Interviewer: The target is a bacterial YCII-related domain-containing protein, and the binder is a nanobody. Both chains are numbered sequentially.

Target sequence: MQFIVIGRDGTDEGAMARRQAVRDNHLALAQKLKAEGKMLYAAALLDEEERMVGSAMFMEFEDRAALDAWLDVEPYIIGDVWRDIEVTQCKIPSFIKP

Starting nanobody, the first parent: DVQLVESGGGSVQAGGSLRLSCAASGRTSSIKISAWFRQAPGKEREFVVAIGWRRGRTSYADSVKGRFTISVDNAKDTVYLQMNSLKPEDTAVYYCAALVVNPSGTRYRRYWGLGTQVTVSS

Modelled complex:
């Protein structure tokens, strides 16, 4: 199953500090998920000043339970970086899929 | 929607223990992750501990590891934080938070309690 996951950061003054505090842990998990074929593509969302304000990811899991297991350990969720998370099931055309 | 009510805060001397509770109401079957955050005066709110409701997986901040224990009672929809070996540095308002999914499973949002004061004197 393929999903588009959009996490949006908080808008308070502490939001960037929370992202920075766990960013290394987030990137370490992302590298592992990419190596396992579970994180297909990822980008930081930027505002007009090029500050990071969220994340967008294309994810692939066996089922919804596997996606939920990822969310249990995601550093940007645990560290209160993403305060709004959208999960949309999708289908990536095979010639687009990385 | 979910409402969160913290209790169990108070004053204790260094080395003492407190147990915080976070009672959840509303759509409690939709809670995925509960957490405790704390905020000392003049500081940013910081992560303390989290627990996944389905699998029970825990994550602790390094500053509390080995001293604090989080648990969930699914029958009472209540999350507990056992705080042992308390230090003056643990003085803060403690906030319960919950990550809740909507009925269609497409949107997750974090809800917060109002907080409970913990004061640790030396």
């Amino acid at each position: 199953m393929q999903f588009i996951v959009i996490g949006r950061d908080g808008t308070d003054e502490g939001a960037m500090a929370r992202r920075q505090a766990v960013r290394d842990n987030h990137l370490a998990l992302a590298q592992k998920l990419k190596a396992e074929g579970k994180m297909l593509y990822a980008a930081a969302l930027l505002d007009e000043e090029e500050r990071m304000v969220g994340s967008a990811m294309f994810m692939e899991f066996e089922d919804r339970a596997a996606l939920d297991a990822w969310l249990d350990v995601e550093p940007y969720i645990i560290g209160d970086v993403w305060r709004d998370i959208e999960v949309t099931q999708c289908k990536i055309p095979s010639f687009i899929k990385p | 929607d979910v409402q969160l009510v913290e209790s169990g805060g108070g004053s204790v001397q260094a080395g003492g223990s407190l147990r915080l509770s976070c009672a959840a109401s509303g759509r409690t079957s939709s809670i995925k992750i509960s957490a405790w955050f704390r905020q000392a005066p003049g500081k940013e709110r910081e992560f303390v501990v989290a627990i996944g409701w389905r699998r029970g997986r825990t994550s602790y901040a390094d500053s509390v590891k080995g001293r604090f224990t989080i648990s969930v009672d699914n029958a009472k929809d209540t999350v507990y934080l056992q705080m042992n070996s308390l230090k003056p540095e643990d003085t803060a308002v403690y906030y319960c938070a919950a990550l809740v999914v909507n009925p269609s499973g497409t949107r997750y949002r974090r809800y917060w309690g109002l907080g409970t004061q913990v004061t640790v004197s030396s």

Designer: Everything said here about structure and binding comes from computed models; none of it has been measured.

Interviewer: If we introduced leucine in place of Ile33 in CDR1 together with alanine in place of Gly52 in CDR2, should we expect the binder to improve?

Designer: Yes, improvement is expected, so this candidate becomes the parent. In the starting model, Ile33 only grazes the target's Leu71, Asp72 and Ile77, and Gly52 only grazes Asp72. Leu33 still makes just a glancing contact, now with Asp72, while Ala52 settles firmly against that same residue. The neighbouring Lys32 also gains a side-chain hydrogen bond to the backbone of the target's Asp68, packing on Leu71 and a salt bridge with Asp72. The better-placed lysine may explain the gain, but the two substitutions arrive together, so neither can claim it.

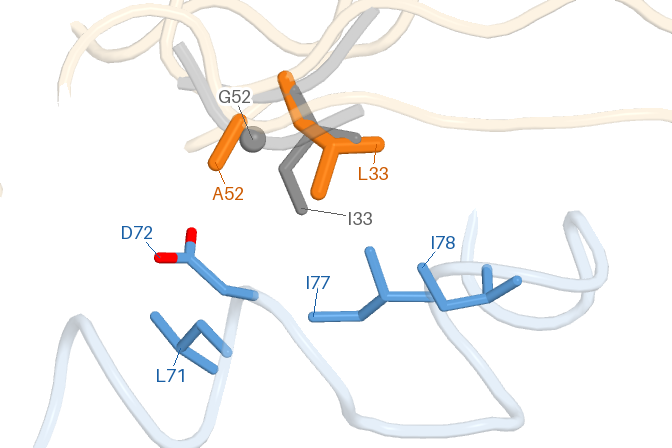
Leucine in place of Ile33 and alanine in place of Gly52, with old side chains in gray, new ones in orange and the target's Leu71, Asp72, Ile77 and Ile78 in blue. In every panel, a dashed line is a polar contact in that particular model; the text follows the consensus of the predictions, so the two can differ.

Interviewer: Assuming a candidate with methionine in place of Leu33 were built, would it beat the parent at binding the target?

Designer: Most likely, yes, and Met33 is carried forward on that prediction. Leu33 hardly meets the target, whereas Met33 packs on Asp72, Ile77 and Ile78. This is a single substitution, so the predicted gain belongs to it. A plausible reason is that methionine's long, nonpolar side chain suits the two isoleucines on the target's helical surface.

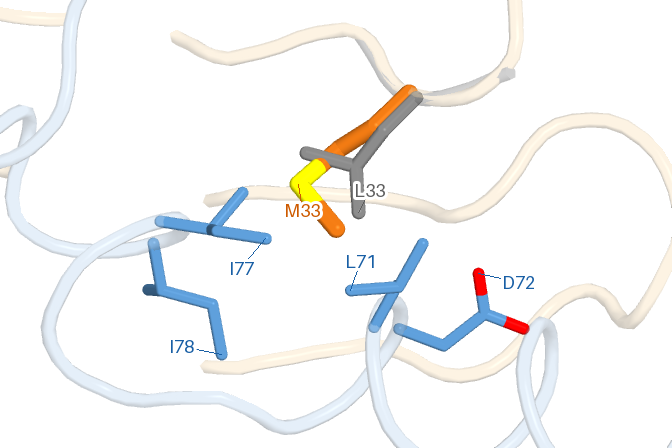
Methionine in place of Leu33, beside the target's Leu71, Asp72, Ile77 and Ile78.

Interviewer: Is binding gained or reduced with tyrosine in place of Lys32, also in CDR1?

Designer: Reduced, according to the prediction, so Lys32 stays. Tyr32 keeps the side-chain hydrogen bond to the backbone of Asp68 and the packing on Leu71. What changes is the link to Asp72: the lysine's salt bridge becomes an ordinary hydrogen bond. Met33 also loses its packing on Ile78. The likely cost is the positive charge, which suits a patch holding two aspartates.

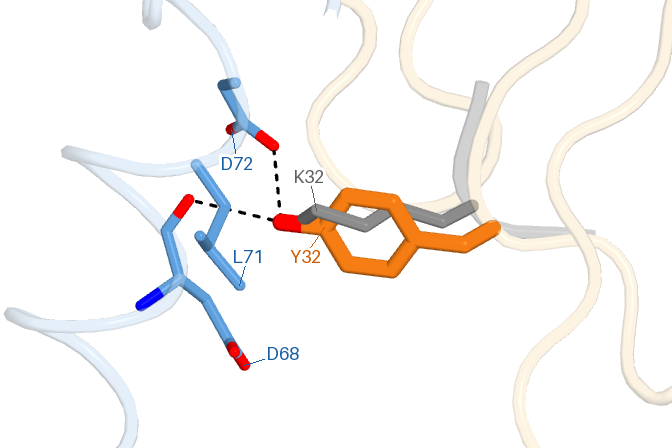
Tyrosine in place of Lys32, beside the target's Asp68, Leu71 and Asp72.

Interviewer: If we introduced proline in place of Ala50 in CDR2 and threonine in place of Tyr108 in CDR3, should we expect the binder to improve?

Designer: No, expect a steep decline; the parent is unchanged. Pro50 actually gains packing on the target's Ile78, which Ala50 only brushes. Tyr108, however, hydrogen-bonds to Arg64 and Asp68 and packs on Leu71, Ile85 and Val87. Thr108 keeps only the packing on Ile85 and the backbone pairing with that residue. Lys32 also shifts, exchanging its contacts with Leu71 and Asp72 for a salt bridge with Asp68. Losing the large aromatic side chain is a reasonable suspect, but the proline came with it, so the blame can't be assigned.

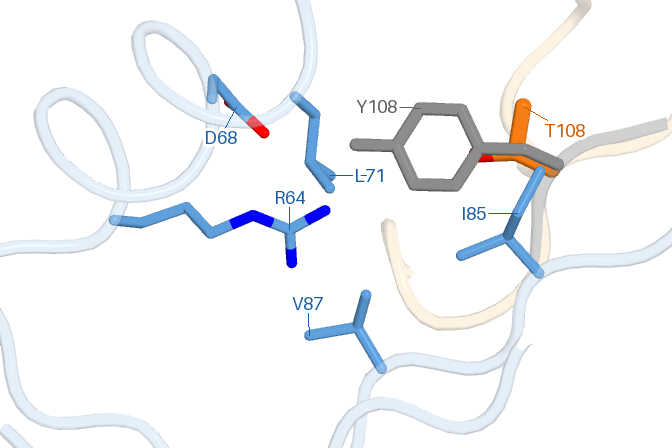
Threonine in place of Tyr108, beside the target's Arg64, Asp68, Leu71, Ile85 and Val87.

Interviewer: Assuming a candidate with phenylalanine in place of Tyr108 were built, would it beat the parent?

Designer: Probably not; they'd be even, so the tyrosine stays. Phe108 gives up the hydrogen bonds to Arg64 and Asp68 but keeps the packing on Leu71, Ile85 and Val87, along with the backbone pairing to Ile85. The inference is that the aromatic ring matters more here than the hydroxyl, which is the only thing removed.

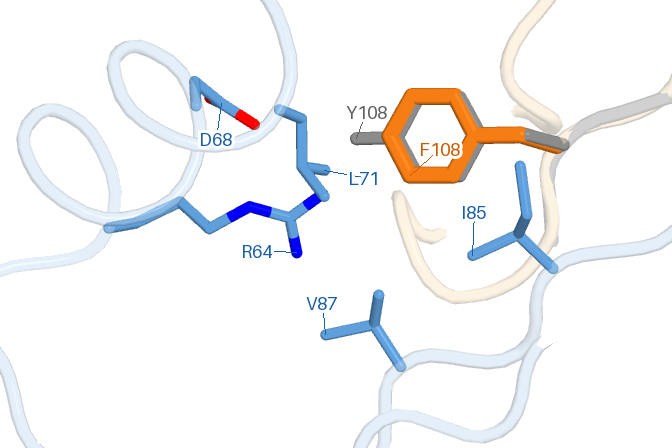
Phenylalanine in place of Tyr108, beside the target's Arg64, Asp68, Leu71, Ile85 and Val87.

Interviewer: Is binding gained or reduced with arginine in place of Gly56 in CDR2?

Designer: Gained, by prediction, and Arg56 joins the parent. The contacts don't explain why: neither the glycine nor the arginine holds a steady contact with the target, and nothing else at the interface changes notably. It is best treated as a favorable prediction without a known cause.

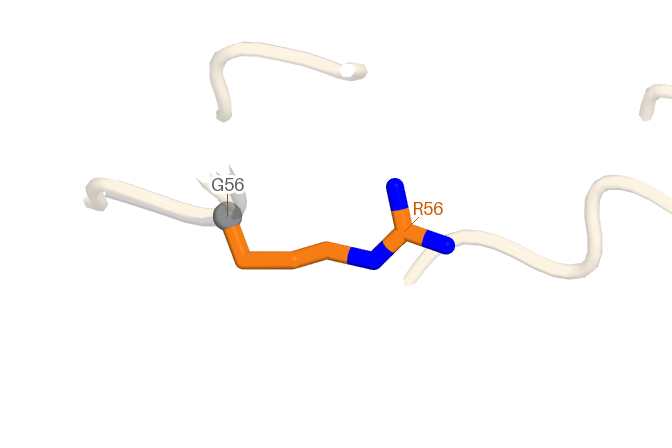
Arginine in place of Gly56, where no target residue lies close enough to be drawn.

Interviewer: If we introduced asparagine in place of Lys32, should we expect the binder to improve?

Designer: No, expect a decline; the lysine stays. Asn32 has no steady contact with the target, so the hydrogen bond to Asp68's backbone, the packing on Leu71 and the salt bridge with Asp72 all disappear. The binder's Arg54 picks up a salt bridge with Asp68, which apparently doesn't make up for them. Asparagine is shorter than lysine and uncharged, a poor match for this acidic patch.

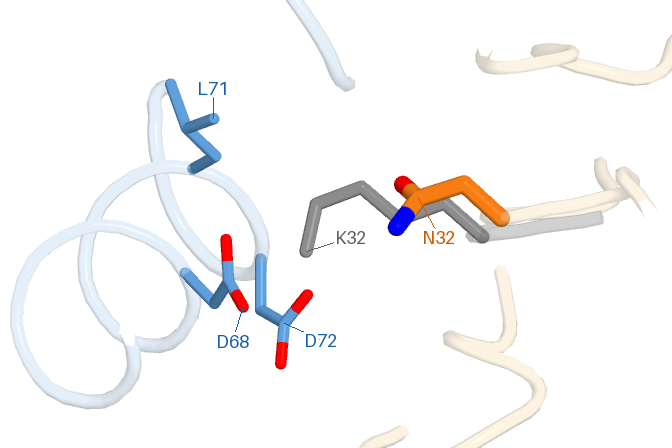
Asparagine in place of Lys32, beside the target's Asp68, Leu71 and Asp72.

Interviewer: Assuming a candidate with leucine in place of Gly105 in CDR3 were built, would it beat the parent?

Designer: Probably not; the two are predicted to be even, and the glycine stays. The one contact at this position is a hydrogen bond from the binder's backbone to the target's Arg64, and it survives. Leucine's side chain adds no steady contact of its own, which fits the flat result.

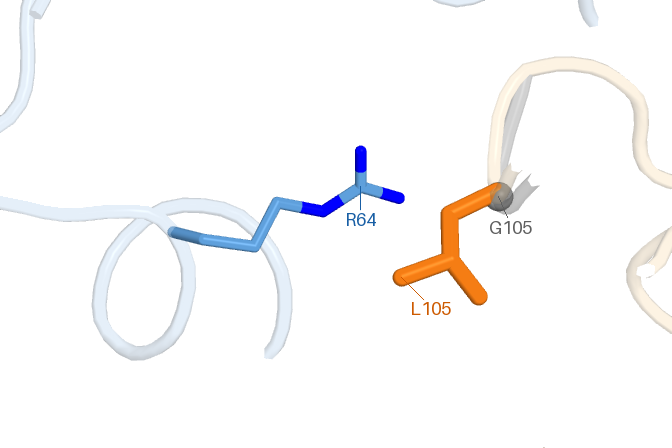
Leucine in place of Gly105, beside the target's Arg64.

Interviewer: Is binding gained or reduced with phenylalanine in place of Tyr108, now that the parent carries Arg56?

Designer: Neither; it's predicted to be unchanged, just as it was before Arg56 came in. The parent keeps Tyr108. Again the hydrogen bonds to Arg64 and Asp68 go, while the ring's packing on Leu71, Ile85 and Val87 and the backbone pairing remain. The repeat supports the same inference: the ring counts for more than the hydroxyl.

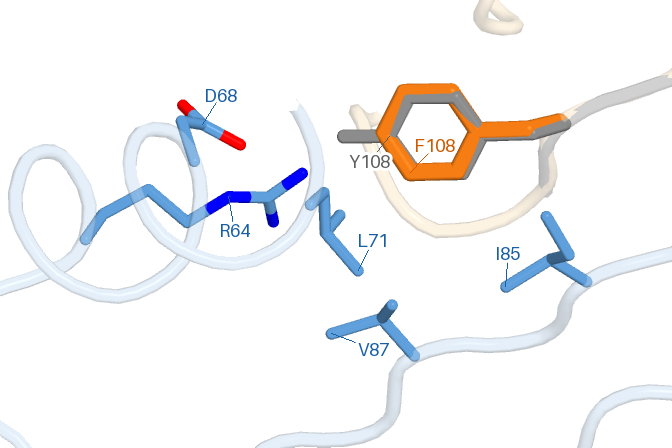
Phenylalanine in place of Tyr108 in the Arg56 background, beside the target's Arg64, Asp68, Leu71, Ile85 and Val87.

Interviewer: If we introduced serine in place of Arg107 and lysine in place of Arg110, both in CDR3, should we expect the binder to improve?

Designer: No, expect a decline, and both arginines stay. Arg107 forms salt bridges with the target's Asp84 and Glu86; Ser107 merely grazes Ile85. Lys110 is a closer match for what it replaces, keeping the side-chain hydrogen bond to Ile77's backbone and the salt bridge with Asp80, though not the packing on Asp80. The lost charge at 107 probably hurts, but the pair was only tested together.

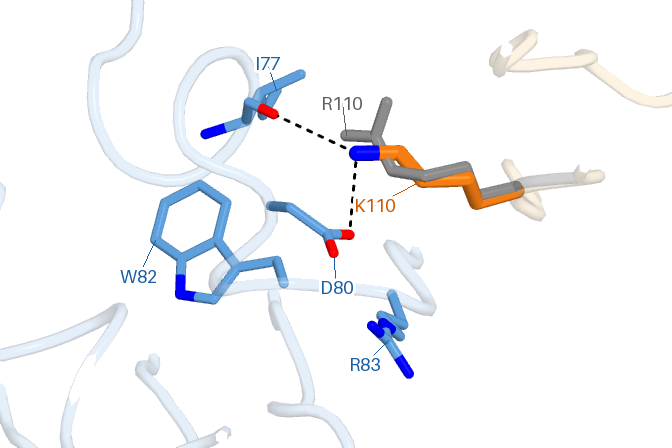
Lysine in place of Arg110, beside the target's Ile77, Asp80, Trp82 and Arg83.

Interviewer: Assuming a candidate with methionine in place of Arg107 and tyrosine in place of Arg110 were built, would it beat the parent?

Designer: Probably not; it is predicted to fall far short, so the parent stands. Met107 still packs on Glu86 but cannot form the salt bridges with Asp84 and Glu86. Tyr110 keeps the hydrogen bond to Ile77's backbone and loses the salt bridge with Asp80. Elsewhere, Met33 loses its packing on Ile77, and the framework residue Phe37 loses its packing on Gly79. Removing two positive charges that face acidic residues is the likely problem, with the share of each unknown.

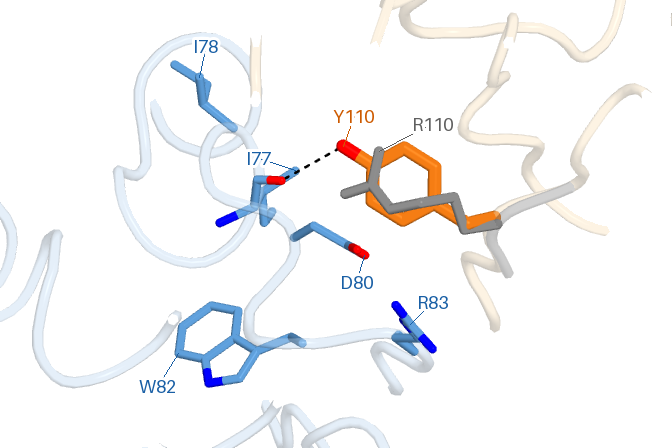
Tyrosine in place of Arg110, beside the target's Ile77, Ile78, Asp80, Trp82 and Arg83.

Interviewer: Is binding gained or reduced with leucine in place of Ala52?

Designer: Reduced, and by a wide margin in the prediction; Ala52 stays. Leu52 packs on Asp72 just as the alanine does, so the trouble shows up next door. Lys32 loses its hydrogen bond to Asp68's backbone and its packing on Leu71, and Met33 loses its packing on Asp72. The bulkier side chain probably disturbs its neighbours.

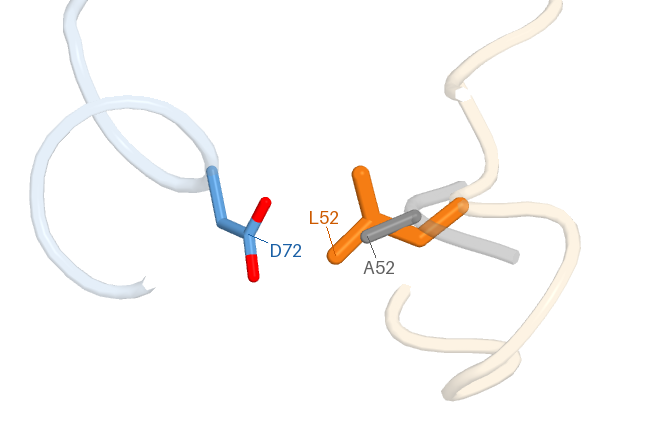
Leucine in place of Ala52, beside the target's Asp72.

Interviewer: If we introduced arginine in place of Met33, should we expect the binder to improve?

Designer: No, a steep decline is expected, and Met33 stays. On paper the arginine does well with Asp72, making a salt bridge, packing on it and hydrogen-bonding to its backbone. But the packing on Ile77 and Ile78 is gone, and Lys32 trades its contacts with Leu71 and Asp72 for a salt bridge with Asp68. A charged group seems a poor substitute for a nonpolar one beside two isoleucines.

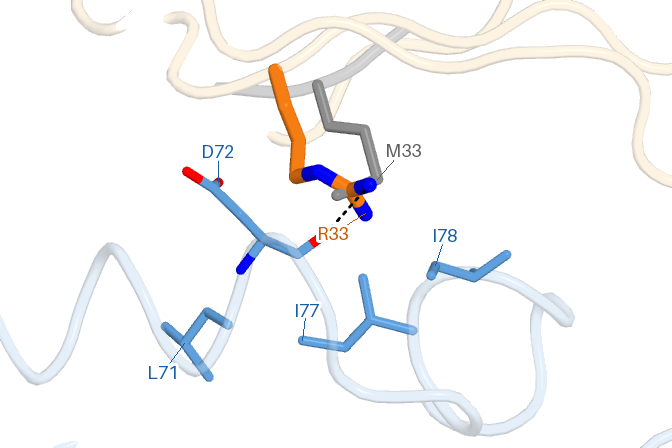
Arginine in place of Met33, beside the target's Leu71, Asp72, Ile77 and Ile78.

Interviewer: Assuming a candidate with asparagine in place of Gly105 were built, would it beat the parent?

Designer: Probably not; they'd be even, so Gly105 remains. The backbone hydrogen bond to Arg64 holds, and the asparagine side chain adds a second one. Meanwhile Arg107 loses its salt bridge with Glu86. The gain and the loss may roughly cancel.

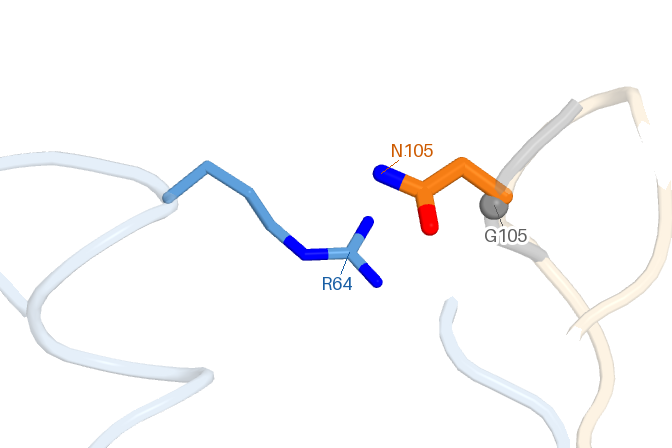
Asparagine in place of Gly105, beside the target's Arg64.

Interviewer: Is binding gained or reduced with threonine in place of Ser59 in CDR2?

Designer: Neither; no meaningful change is predicted, and the serine stays. Both residues pack on the target's Ile78. Threonine is only slightly larger and equally uncharged, so a level result is unsurprising.

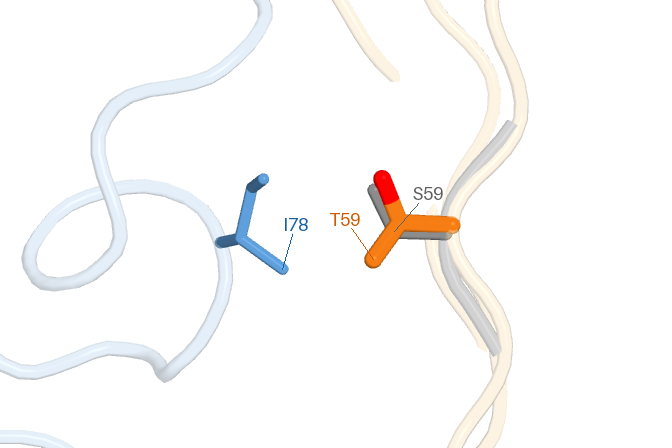
Threonine in place of Ser59, beside the target's Ile78.

Interviewer: If we introduced tyrosine in place of Lys32 and phenylalanine in place of Tyr108 together, should we expect the binder to improve?

Designer: No, expect a steep decline; the parent is kept. Tyr32 contacts Asp68, Leu71 and Asp72, but without a salt bridge. Phe108 keeps its packing and loses the hydrogen bonds to Arg64 and Asp68. Met33 also loses its packing on Ile78. Alone, the phenylalanine was predicted neutral and the tyrosine harmful, so the missing lysine charge is the likelier culprit, though the contacts don't show why the drop is so large.

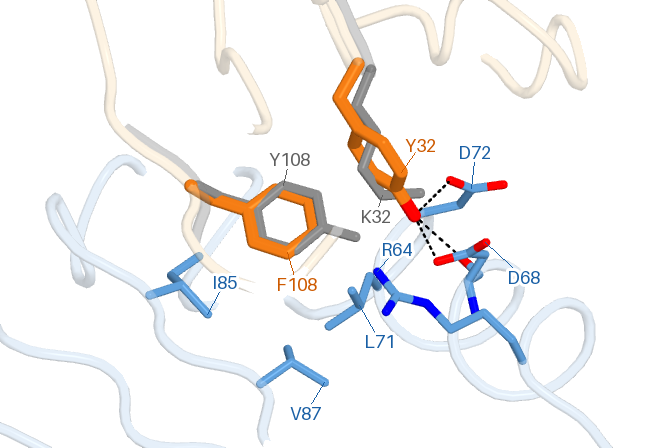
Tyrosine in place of Lys32 and phenylalanine in place of Tyr108, beside the target's Arg64, Asp68, Leu71, Asp72, Ile85 and Val87.

Interviewer: Assuming a candidate with valine in place of Met33 were built, would it beat the parent?

Designer: Probably not; it is predicted to fall far short, and Met33 stays. Val33 just brushes Ile77, losing the packing on Asp72 and Ile78. Lys32 loses its contacts with Asp68, Leu71 and Asp72 as well, and the binder's Glu44 ends up near the target's Asp12 and Glu13, where like charges repel. Valine is nonpolar too, so the likely shortfall is size.

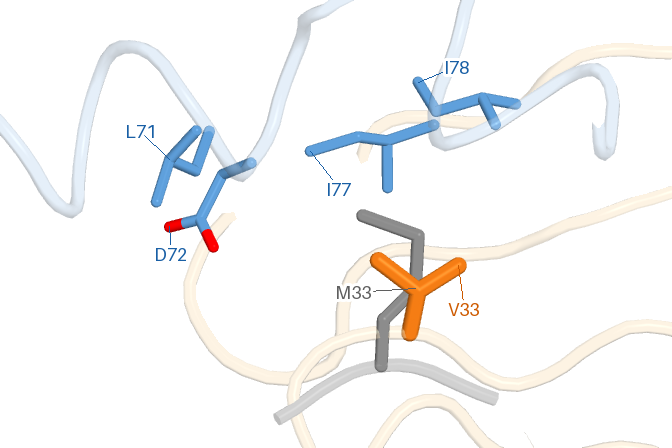
Valine in place of Met33, beside the target's Leu71, Asp72, Ile77 and Ile78.

Interviewer: Is binding gained or reduced with threonine in place of Gly105?

Designer: Reduced, by prediction, so the glycine stays. Thr105 has no steady contact with the target: the backbone hydrogen bond to Arg64 is lost. Thr106 gains a side-chain hydrogen bond to Val87's backbone, but Arg107 now sits near the target's Arg8, a like charge. Leucine and asparagine kept the Arg64 bond and came out even, so its loss may be what matters here.

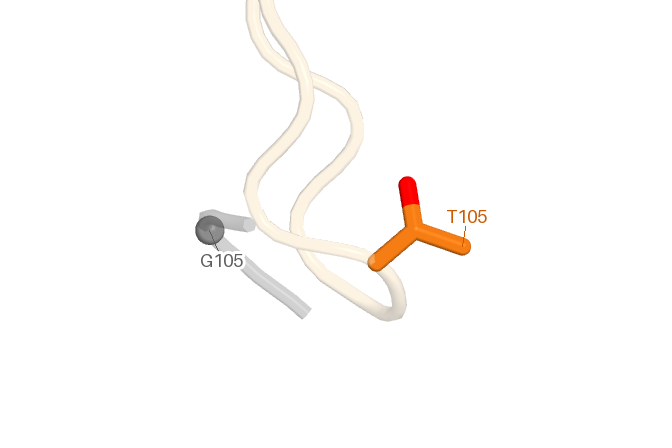
Threonine in place of Gly105, with the old binder laid onto the new pose and no target residue close enough to be drawn.

Interviewer: If we introduced phenylalanine in place of Lys32 and leucine in place of Tyr108, should we expect the binder to improve?

Designer: No, expect no meaningful change, and the parent stays. Phe32 packs on Asp68, Leu71 and Asp72 but has no salt bridge to offer. Leu108 keeps Ile85 and loses Arg64, Asp68, Leu71 and Val87. Arg107 also lets go of Glu86. In return, Arg54 forms a salt bridge with Asp68, and Arg110 gains backbone pairing with Arg83. These new contacts may offset the losses, but the pair can't be split into separate effects.

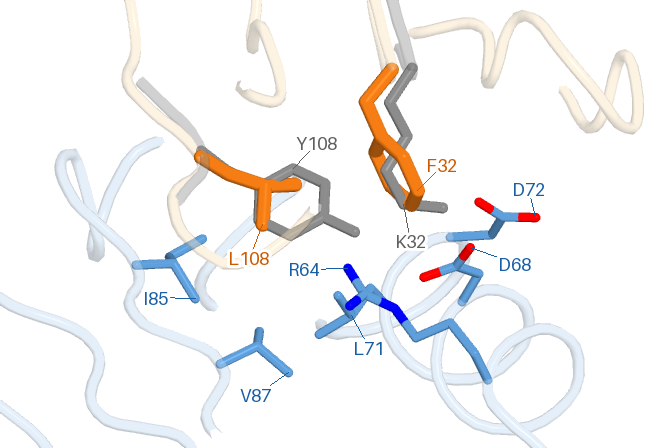
Phenylalanine in place of Lys32 and leucine in place of Tyr108, beside the target's Arg64, Asp68, Leu71, Asp72, Ile85 and Val87.

Interviewer: Which design is the overall best, then?

Designer: The parent carrying Met33, Ala52 and Arg56. It is predicted to bind far better than the starting nanobody.

Best design: DVQLVESGGGSVQAGGSLRLSCAASGRTSSIKMSAWFRQAPGKEREFVVAIAWRRRRTSYADSVKGRFTISVDNAKDTVYLQMNSLKPEDTAVYYCAALVVNPSGTRYRRYWGLGTQVTVSS

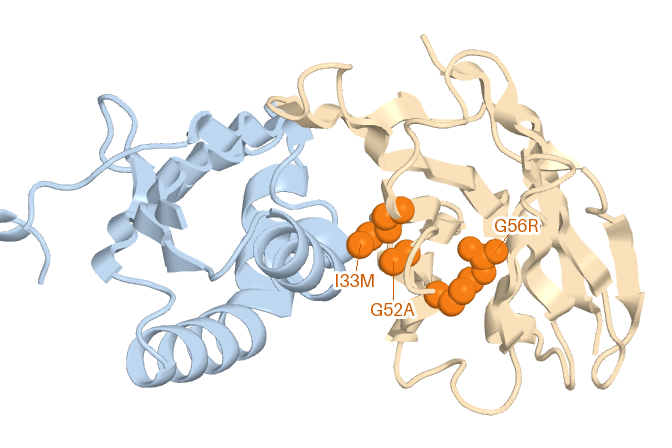
The whole complex, with the target in pale blue, the binder in pale orange and the side chains that differ from the start as orange spheres.

Interviewer: What does this target want from a binder?

Designer: The predictions favor a nonpolar center with positive charge around it. At 33, they favor a long, nonpolar side chain against Ile77 and Ile78: methionine beats leucine, while valine and arginine both fall far behind. At 52, they favor something small. Leucine is strongly disfavored, though alanine's advantage over glycine was only seen alongside a change at 33.

At 32, a lysine facing Asp68 and Asp72 is favored over tyrosine or asparagine. That isn't absolute, since phenylalanine came out even when paired with Leu108. At 108, an aromatic ring against Leu71, Ile85 and Val87 serves well, with or without the hydroxyl. Threonine did badly there, but only in company with Pro50.

Arginines at 107 and 110 suit Asp84, Glu86 and Asp80. Replacing both is disfavored, most of all when both charges go, though neither position was tested alone. At 105, glycine, leucine and asparagine are equivalent, and threonine, which loses the backbone bond to Arg64, is worse. Serine and threonine are interchangeable at 59. Arginine at 56 is favored for reasons the contacts don't reveal.

What to avoid, on these predictions, is a charged or short side chain at 33, bulk at 52, and stripping the positive charges that face the target's acidic residues.